The target is a BON domain-containing protein from Actinomycetes.

Target sequence: MKTTTTHEHDLQHQVEEALEWAPEIDSALVGVSVIGSTVTLSGQVSSPWQKRLAARTAMRIKGVTSLANDLVVHHLDDPRTDTDVAMAASALIAWNNDVPDQSVKVTVDDHVVTLTGEVLWDYQRQAAHRAVEHLDGVRDVRNRISLTPRPQADAVETEAAVRRAIVRDASVDASHVHVKVHGSRITLTGHVASWSEKRSAAKAAWSSPHVDHVENRITVSAR

Starting binder sequence: SEEEYIRAAEEALEMLVFLYRMVSLPEQKRELLNDIDEILNDLERRRPKVEKYKKYRKWVEEQRR

Modelled complex:
């Protein structure tokens, strides 16, 4: 059972009044709720600047210690929640063959996607960014993925390591998979029996710290 | 087992259809649709009489129009 204290009710009124006096904000379209000292703003505004202004206005009220800014900017016209965006962004990154498995974390606040984690190569970092930047419901992408330094290795050692990684994956029949190395780039060709095997082979290739790109040209066939 | 593979492939198919509806960039949509088609082809080959796959196939064809 939910109850609202006198303190919460007073805080809600103060925030509502402050928003009413901000001429850039149509306060009739903004809802305010309070639990403890946390304020949640909901409804809509017409620009990202107005969304930030509403948040700053609410945070200036004495007694407000944290803010959830659920305001929607009308020009985006997307009913998606931050949770919806986070689920989609995480799945898109996980599905992207150019981003190492479990290397990137997604957080979403106010429809701004923040990417964190560590990858070996800048193209991996850029691939994660591009995977999510045009996702519906995303206002902006802040890419805070860092690059981890690594030593260089030769192409022969890299090819052997990649093939061993593919062979070690019990879910992949590697007998018809071919690995070609050009510098730090890997091309996979041949065939496998399933899409999951095709994907697993690429992930195994990405496991090498000396690989900066994997081109997956494996075909899926019944035989 | 093959049943574990089928279940995983169906889960991936559902995820990809969800993602397809979440992205707006035509190139991304095309790539996701190709992946959906590829998984669906494999499922249809392994289980040719599943009604759910026929519905997915019709949906894929509608997206390519």
């Amino acid at each position: 059972m939910k109850t609202t204290t006198t303190h919460e009710h007073d805080l809600q009124h103060q925030v509502e009044e402050a928003l009413e006096w901000a001429p850039e904000i149509d306060s009739a379209l903004v809802g305010v709720s309070v639990i403890g000292s946390t304020v949640t703003l909901s409804g809509q505004v017409s620009s990202p600047w107005q969304k930030r202004l509403a948040a700053r206005t609410a945070m200036r009220i004495k007694g407000v210690t944290s803010l959830a800014n659920d305001l929607v900017v009308h020009h985006l016209d997307d009913p998606r929640t931050d949770t919806d965006v986070a689920m989609a962004a995480s799945a898109l990154i996980a599905w992207n063959n150019d981003v190492p498995d479990q290397s990137v974390k997604v957080t979403v606040d106010d429809h701004v996607v923040t990417l964190t984690g560590e990858v070996l190569w800048d193209y991996q970092r850029q691939a994660a960014h591009r995977a999510v930047e045009h996702l519906d419901g995303v206002r902006d992408v802040r890419n805070r993925i860092s690059l981890t330094p690594r030593p260089q290795a030769d192409a022969v050692e890299t090819e052997a390591a990649v093939r061993r990684a593919i062979v070690r994956d019990a879910s992949v029949d590697a007998s018809h998979v071919h690995v070609k190395v050009h510098g730090s780039r890997i091309t996979l060709t041949g065939h496998v029996a399933s899409w999951s095997e095709k994907r697993s082979a690429a992930k195994a290739a990405w496991s090498s710290p000396h690989v900066d790109h994997v081109e997956n040209r494996i075909t899926v066939s019944a035989r | 087992s093959e049943e574990e593979y089928i279940r995983a492939a169906e889960e991936a198919l559902e995820m990809l259809v969800f993602l397809y509806r979440m992205v707006s960039l035509p190139e991304q949509k095309r790539e996701l649709l190709n992946d959906i088609d590829e998984i669906l082809n494999d499922l249809e080959r392994r289980r040719p009489k599943v009604e759910k796959y026929k519905k997915y196939r019709k949906w894929v064809e509608e997206q390519r129009r």

All structures and binding outcomes described here are computational estimates, and none has been measured.

The first candidate carries F18W in the binder's first helix, where Phe18 rests on the target's Ala88. Predicted affinity rises, and this design becomes the template, the basis for further mutations. Trp18 keeps Ala88, adds target Ser47, Pro48 and Met87, and hydrogen-bonds to the backbone of Ser46, while binder Glu14 gains a salt bridge to target Lys51. The larger ring, with its hydrogen-bond donor, probably helps by bridging two segments of the target.

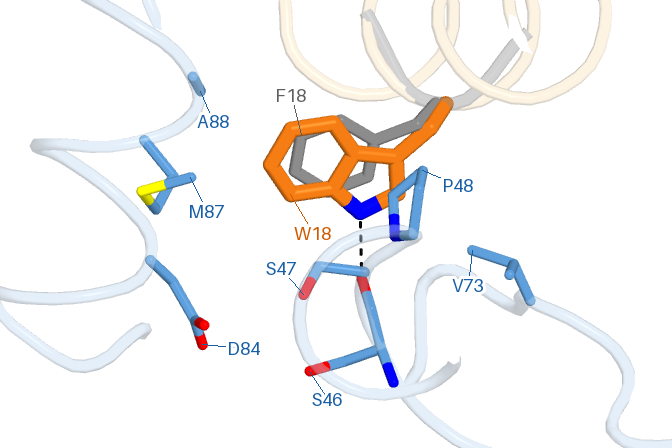
F18W, with the old side chain gray, the new one orange, and target residues including Ser46, Pro48 and Ala88 blue. Only one of the repeated predictions is pictured each time, with dashes for its possible hydrogen bonds; a bond that most other predictions lack is treated as absent in the text.

The next candidate combines L16F, V23L, S24E and L32M. Binder Leu16 and, marginally, Leu32 touch target Trp95, Val23 meets target Leu92, and Ser24 hydrogen-bonds to the backbone of target His134. It ranks far worse. Phe16 and Leu23 keep their partners, but Glu24 loses the hydrogen bonds and lies near target Asp136, so charge repulsion may contribute.

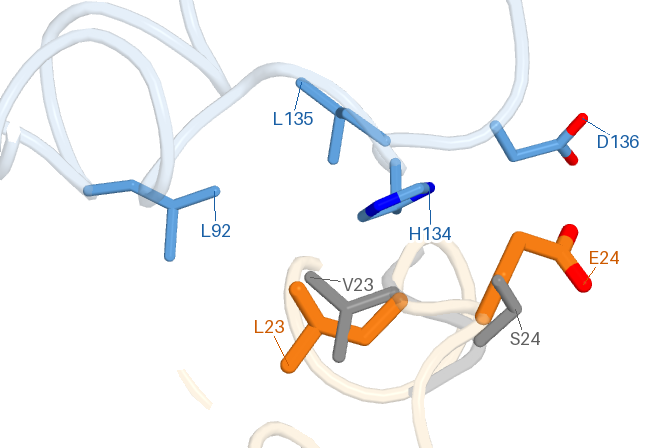
S24E and V23L beside target Leu92, His134 and Asp136.

M15R and L19F alter binder Met15, which contacts target Ala91, and Leu19, which sits against target Ala88, Ala91 and Leu92. Computed binding goes down sharply, and the binder cannot be placed reliably. A charge or a bulky ring may fit poorly on this nonpolar patch.

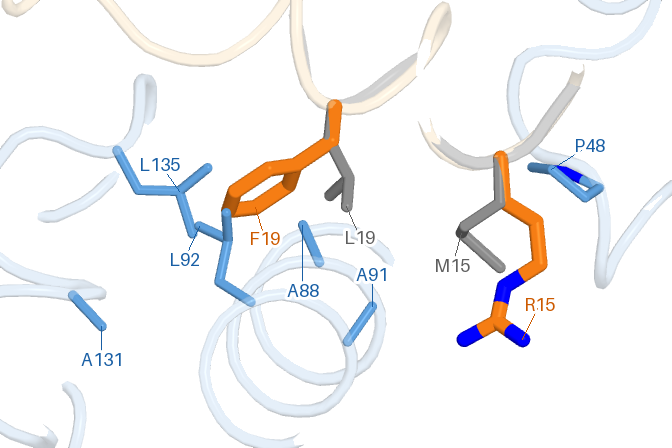
L19F and M15R, overlaid on the template's pose, near target Ala88, Ala91 and Leu92.

The same two residues, facing the same patch, change through M15Q and L19V. This pair is predicted to be severely damaging. Gln15 keeps target Ala91 and hydrogen-bonds to Trp95, but Val19 no longer reaches Ala91, and the binder's links to target Lys51 and Ser46 disappear. The new hydrogen bond apparently cannot offset the poorer fit.

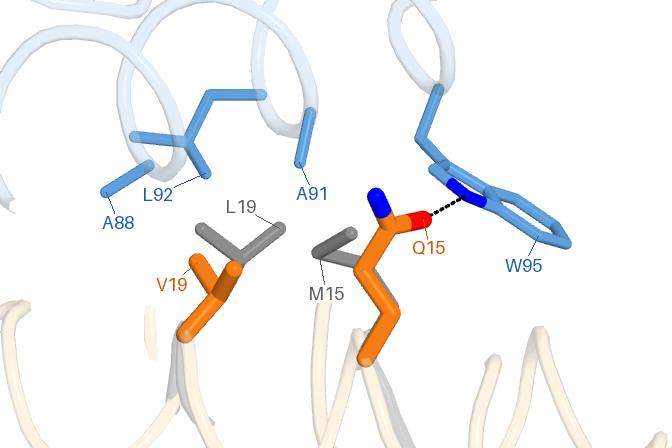
L19V and M15Q with target Ala88, Ala91, Leu92 and Trp95.

W18F, R21S, M22N and V23F come together. Besides the bridging Trp18, they replace binder Arg21 on target His75, Met22 on target Arg80, Ala88 and Leu135, and Val23 on target Leu92. Predicted affinity falls steeply, with no dependable bound arrangement. Reversing F18W and making position 22 polar are plausible costs, though neither is isolated.

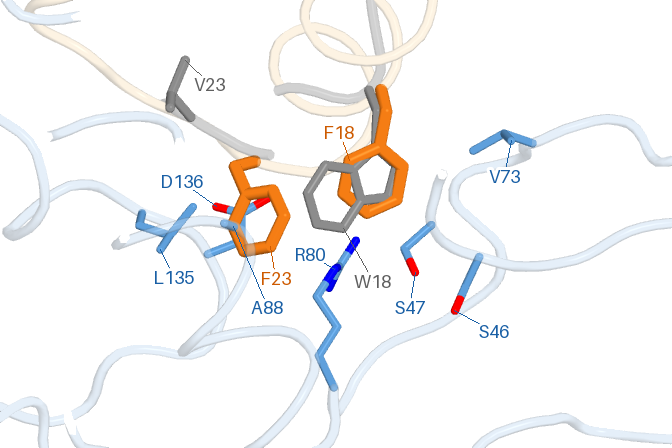
W18F and V23F, overlaid on the template's pose, with target Ser46, Ala88 and Leu135.

W18R and D35E change the binder's bridging ring and its Asp35, which hydrogen-bonds to target Trp95 from the second helix. The candidate ranks much worse, and its position on the target is uncertain. Arginine probably cannot replace the broad packing surface of tryptophan, although the longer acid may also matter.

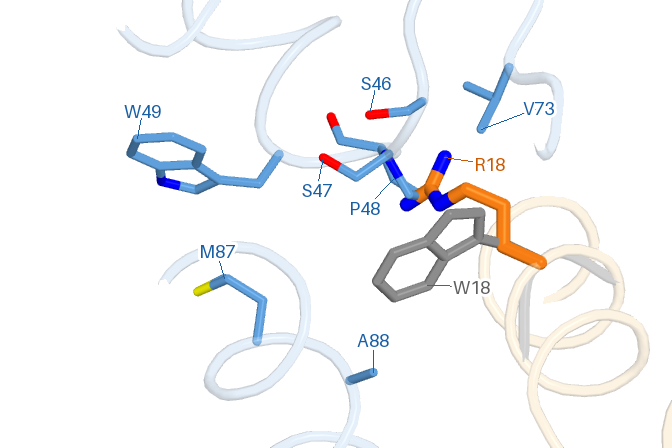
W18R, overlaid on the template's pose, near target Ser47, Pro48 and Trp49.

L16M alone replaces a binder leucine lying against target Trp95. The mutation is predicted to be harmful. Met16 touches both Trp95 and Trp195 of the target, but contacts with target Ala91 and Met87 and a backbone hydrogen bond to His134 are lost elsewhere. Branched leucine may seat the helix better than flexible methionine.

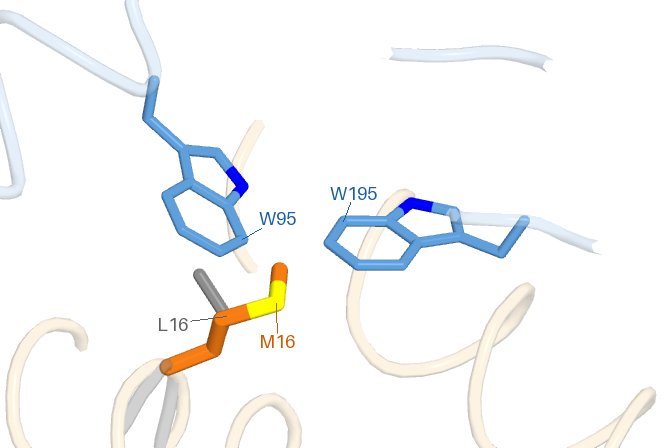
L16M with target Trp95 and Trp195.

E14Q and L19F alter the binder glutamate paired with target Lys51 and the leucine on target Ala88, Ala91 and Leu92. Computed binding goes far down, and no trustworthy complex emerges. Both candidates bearing Phe19 behave this way, suggesting that the ring is too large, though neither tests it alone.

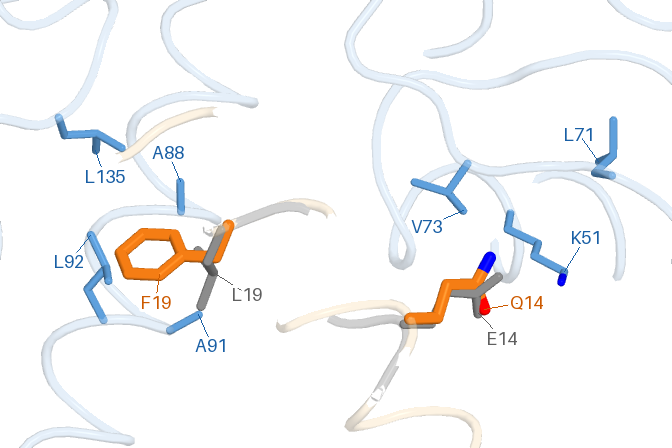
L19F and E14Q, overlaid on the template's pose, with target Lys51, Ala91 and Leu92.

Another candidate carries Y5Q, A8E, M22L and K49G. Of these binder residues only Met22 steadily engages the target, touching Arg80, Ala88 and Leu135 and making a backbone hydrogen bond with Asp136. It ranks better, and all four mutations join the template. The binder shifts: Leu22 keeps the backbone bond but rests on target Pro79, Trp18 gains target Trp49 while losing its bond to Ser46, and Glu8 grazes target Arg52. This reseating may underlie the gain, which cannot be assigned to one mutation.

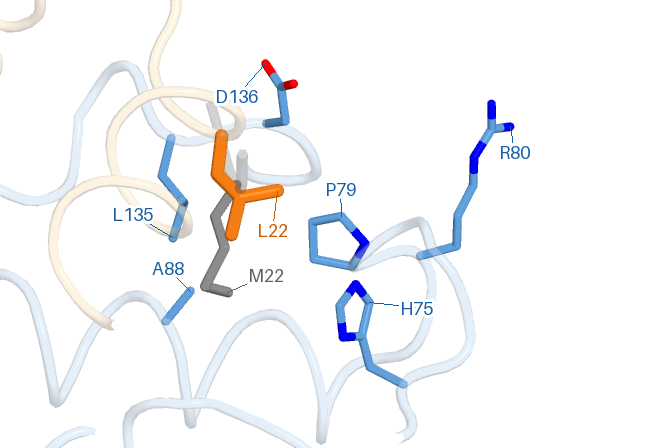
M22L among target Pro79, Arg80, Leu135 and Asp136.

M15D and L16F change two binder residues on target Trp95, with Met15 now also touching target Trp49 and Arg52. Predicted affinity falls a long way. Asp15 forms a salt bridge with Arg52 and a hydrogen bond with Trp95, and Phe16 stays on that ring, but binder Asp35 loses it. Nonpolar packing seems more valuable here than added polar bonds.

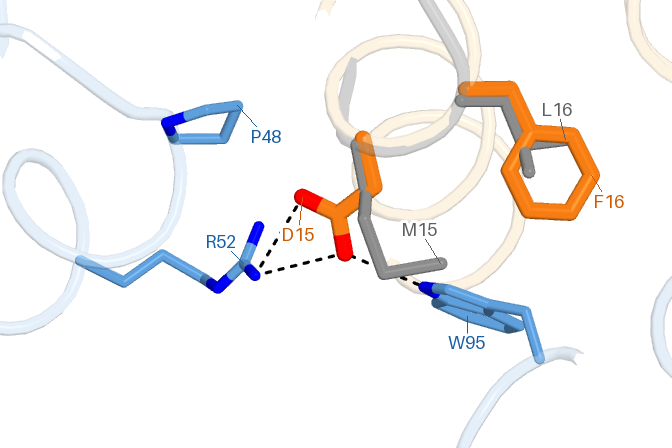
M15D and L16F near target Pro48, Arg52 and Trp95.

W18R and L22I replace binder Trp18, spread over target Ser47, Pro48, Trp49 and Ala88, and Leu22, on target Pro79. The combination is predicted to be very harmful. In a shifted complex, Ile22 finds target Arg80 and Leu135, whereas Arg18 has no stable partner. Loss of the aromatic bridge is the likelier cause.

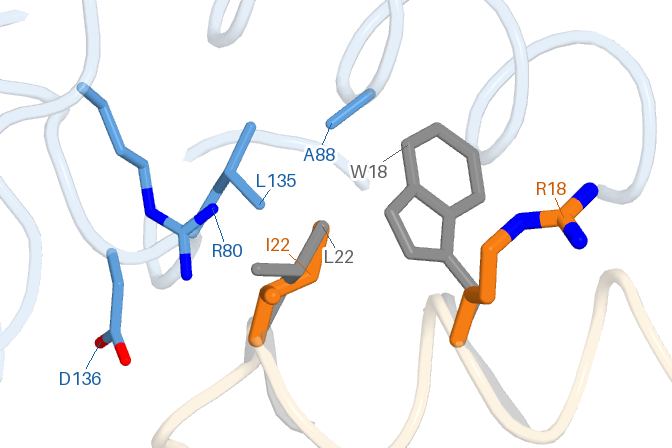
L22I and W18R with target Arg80, Ala88 and Leu135.

A9P and E14D affect binder Ala9, which has no lasting target contact, and Glu14, which touches target Pro48 and pairs with Lys51. Computed binding goes up, and both enter the template. Pro9 makes no steady contact either, and Asp14 only brushes Pro48, without the salt bridge. The contacts do not explain this gain, and proline ordinarily strains a helix.

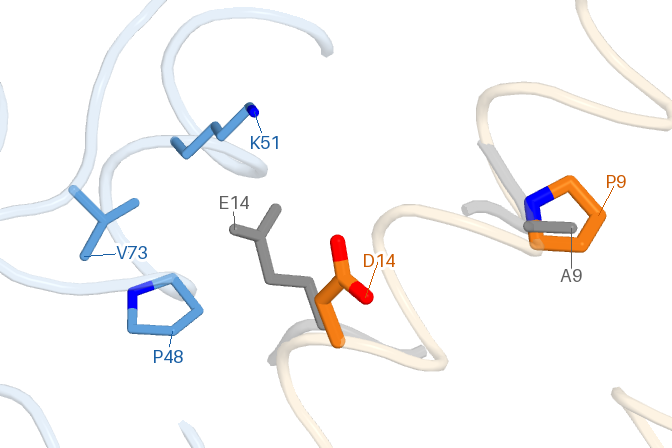
E14D and A9P with target Pro48, Lys51 and Val73.

R7L and M15Y replace binder Arg7, on target Leu67, and Met15, among target Trp49, Arg52 and Trp95. The result ranks far worse. The binder moves, leaving Leu7 just within reach of target Arg52 and Tyr15 against target Pro48. A rigid ring may be unable to occupy the space that methionine fills.

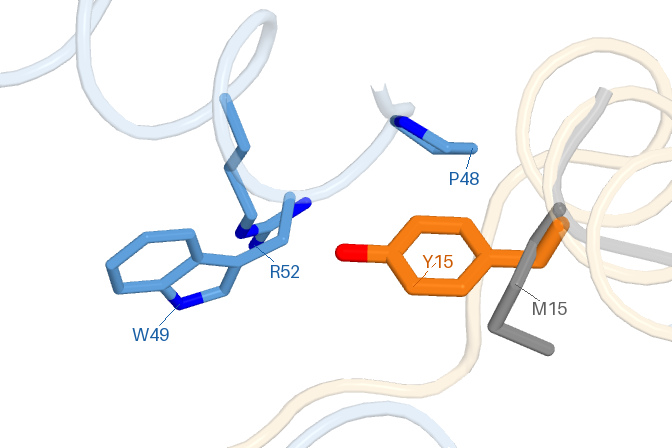
M15Y beside target Pro48, Trp49 and Arg52.

E3S, W18I, V23Q and L25H change binder Glu3, which skims target Ser66 and Leu67, the bridging Trp18, and loop residues Val23 and Leu25, on target Leu92 and His134 respectively. Predicted affinity falls sharply, and the binding geometry is unresolved. A smaller side chain at 18 and a more polar loop could both weaken packing.

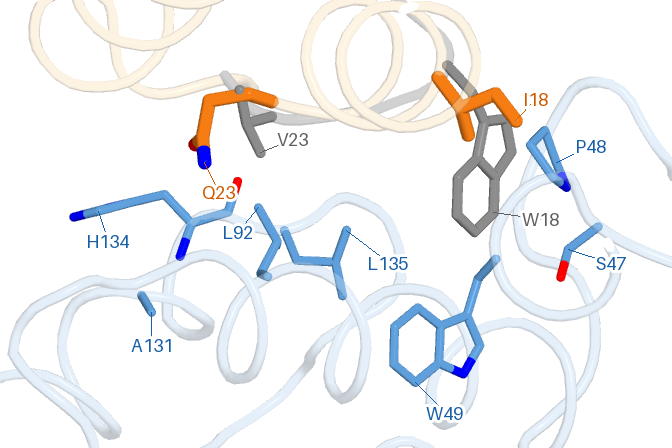
W18I and V23Q, overlaid on the template's pose, with target Pro48, Trp49 and Leu92.

E11S and L22F alter binder Glu11, hydrogen-bonded to target Asn69, and Leu22, on target Pro79. They are predicted to be highly damaging. Ser11 loses that bond, Phe22 lies on target Arg80, Asp84 and Ala88, and the displaced binder gives up a backbone bond to target His134. The larger ring may lever the neighbouring loop out of place.

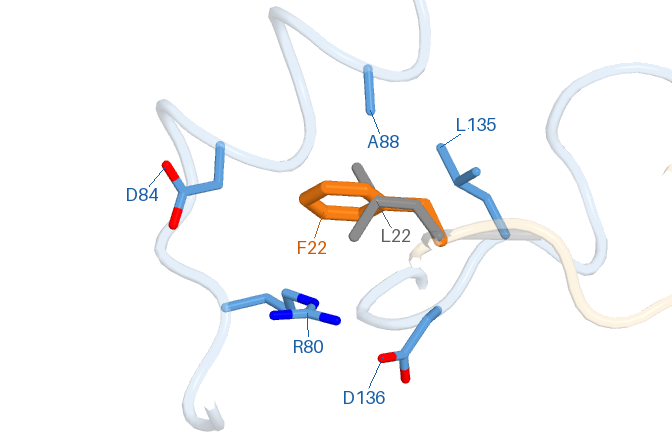
L22F with target Arg80, Asp84 and Ala88.

E3D and D35T change binder Glu3, at the fringe of target Ser66 and Leu67, and Asp35, bonded to target Trp95. Computed binding goes down greatly. Asp3 has no steady partner, Thr35 touches Trp95 without the hydrogen bond, and contacts with target Leu67 and Asn69 vanish. Aspartate at 35 probably helps hold the binder in register.

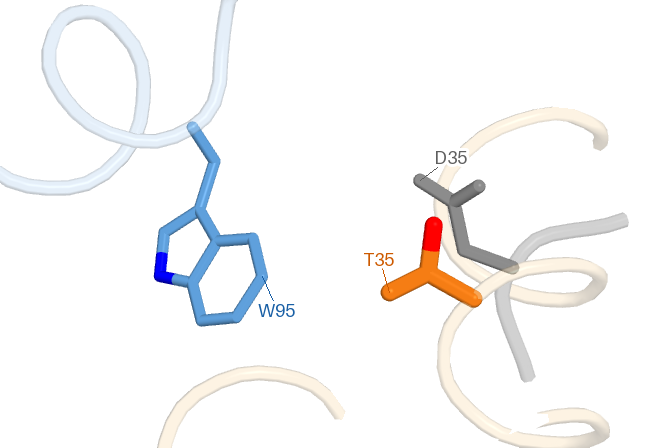
D35T beside target Trp95.

D14A and P48K replace binder Asp14, lightly touching the target's Pro48, and the binder's own Pro48, a loop residue without steady target contact. This candidate ranks worse. Neither new residue engages the target, yet the binder shifts and loses contacts with target Leu67 and Asn69, which suggests an indirect effect.

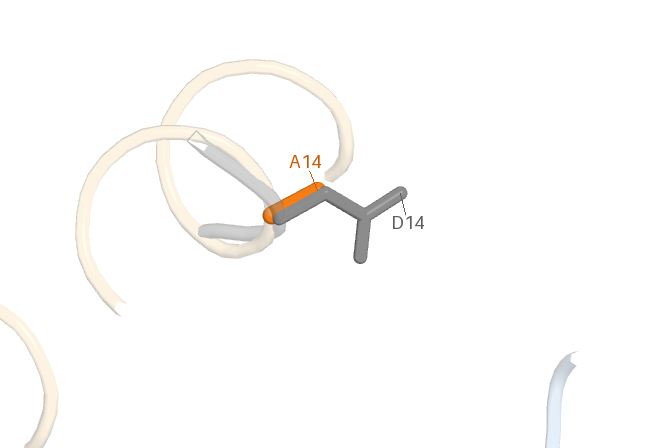
D14A, with no target residue close enough to be drawn.

R21K and I39E alter binder Arg21, in slight contact with target Asp136, and Ile39, which leans on target Trp95. Predicted affinity falls heavily. Lys21 behaves much as arginine does, but Glu39 leaves Trp95 and merely grazes target Ser196 as the binder moves. Trading a nonpolar neighbour of that ring for a charge is the likely cost.

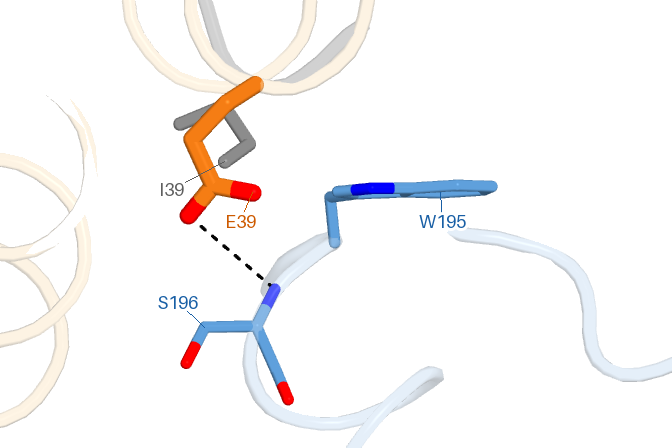
I39E near target Trp195 and Ser196.

The best design is the template carrying Y5Q, A8E, A9P, E14D, F18W, M22L and K49G. It ranks far better than the starting binder, and its interface is predicted with confidence.

Final binder sequence: SEEEQIREPEEALDMLVWLYRLVSLPEQKRELLNDIDEILNDLERRRPGVEKYKKYRKWVEEQRR

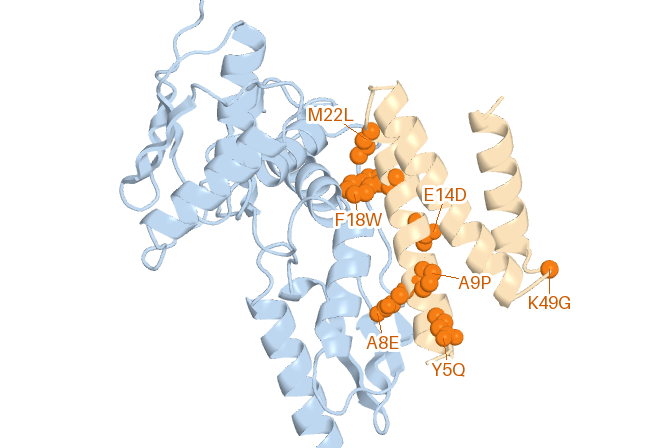
The final complex, with the target pale blue, the binder pale orange, and side chains that differ from the start as orange spheres.

The predictions favor a first helix with a closely fitted nonpolar face: tryptophan at 18 spanning target Ser47, Pro48, Trp49 and Ala88, leucine at 19 on target Ala88, Ala91 and Leu92, and leucine at 22 on target Pro79. They also favor surrounding target Trp95 with binder Ala12, Met15, Leu16 and Ile39, plus a hydrogen bond from Asp35. In the binder's loop, Val23 and Leu25 cover target Leu92 and His134, while small, polar Ser24 bonds to the His134 backbone. Binder Arg7 and Glu11 extend the interface to target Leu67 and Asn69, and a salt bridge to target Lys51 appears dispensable.

Mostly on the evidence of combined mutations, the predictions disfavor replacing binder Trp18, placing aromatic rings at 15, 16, 19 or 22, putting polar or charged side chains at 15 or 39, and setting an acid at 24 beside target Asp136.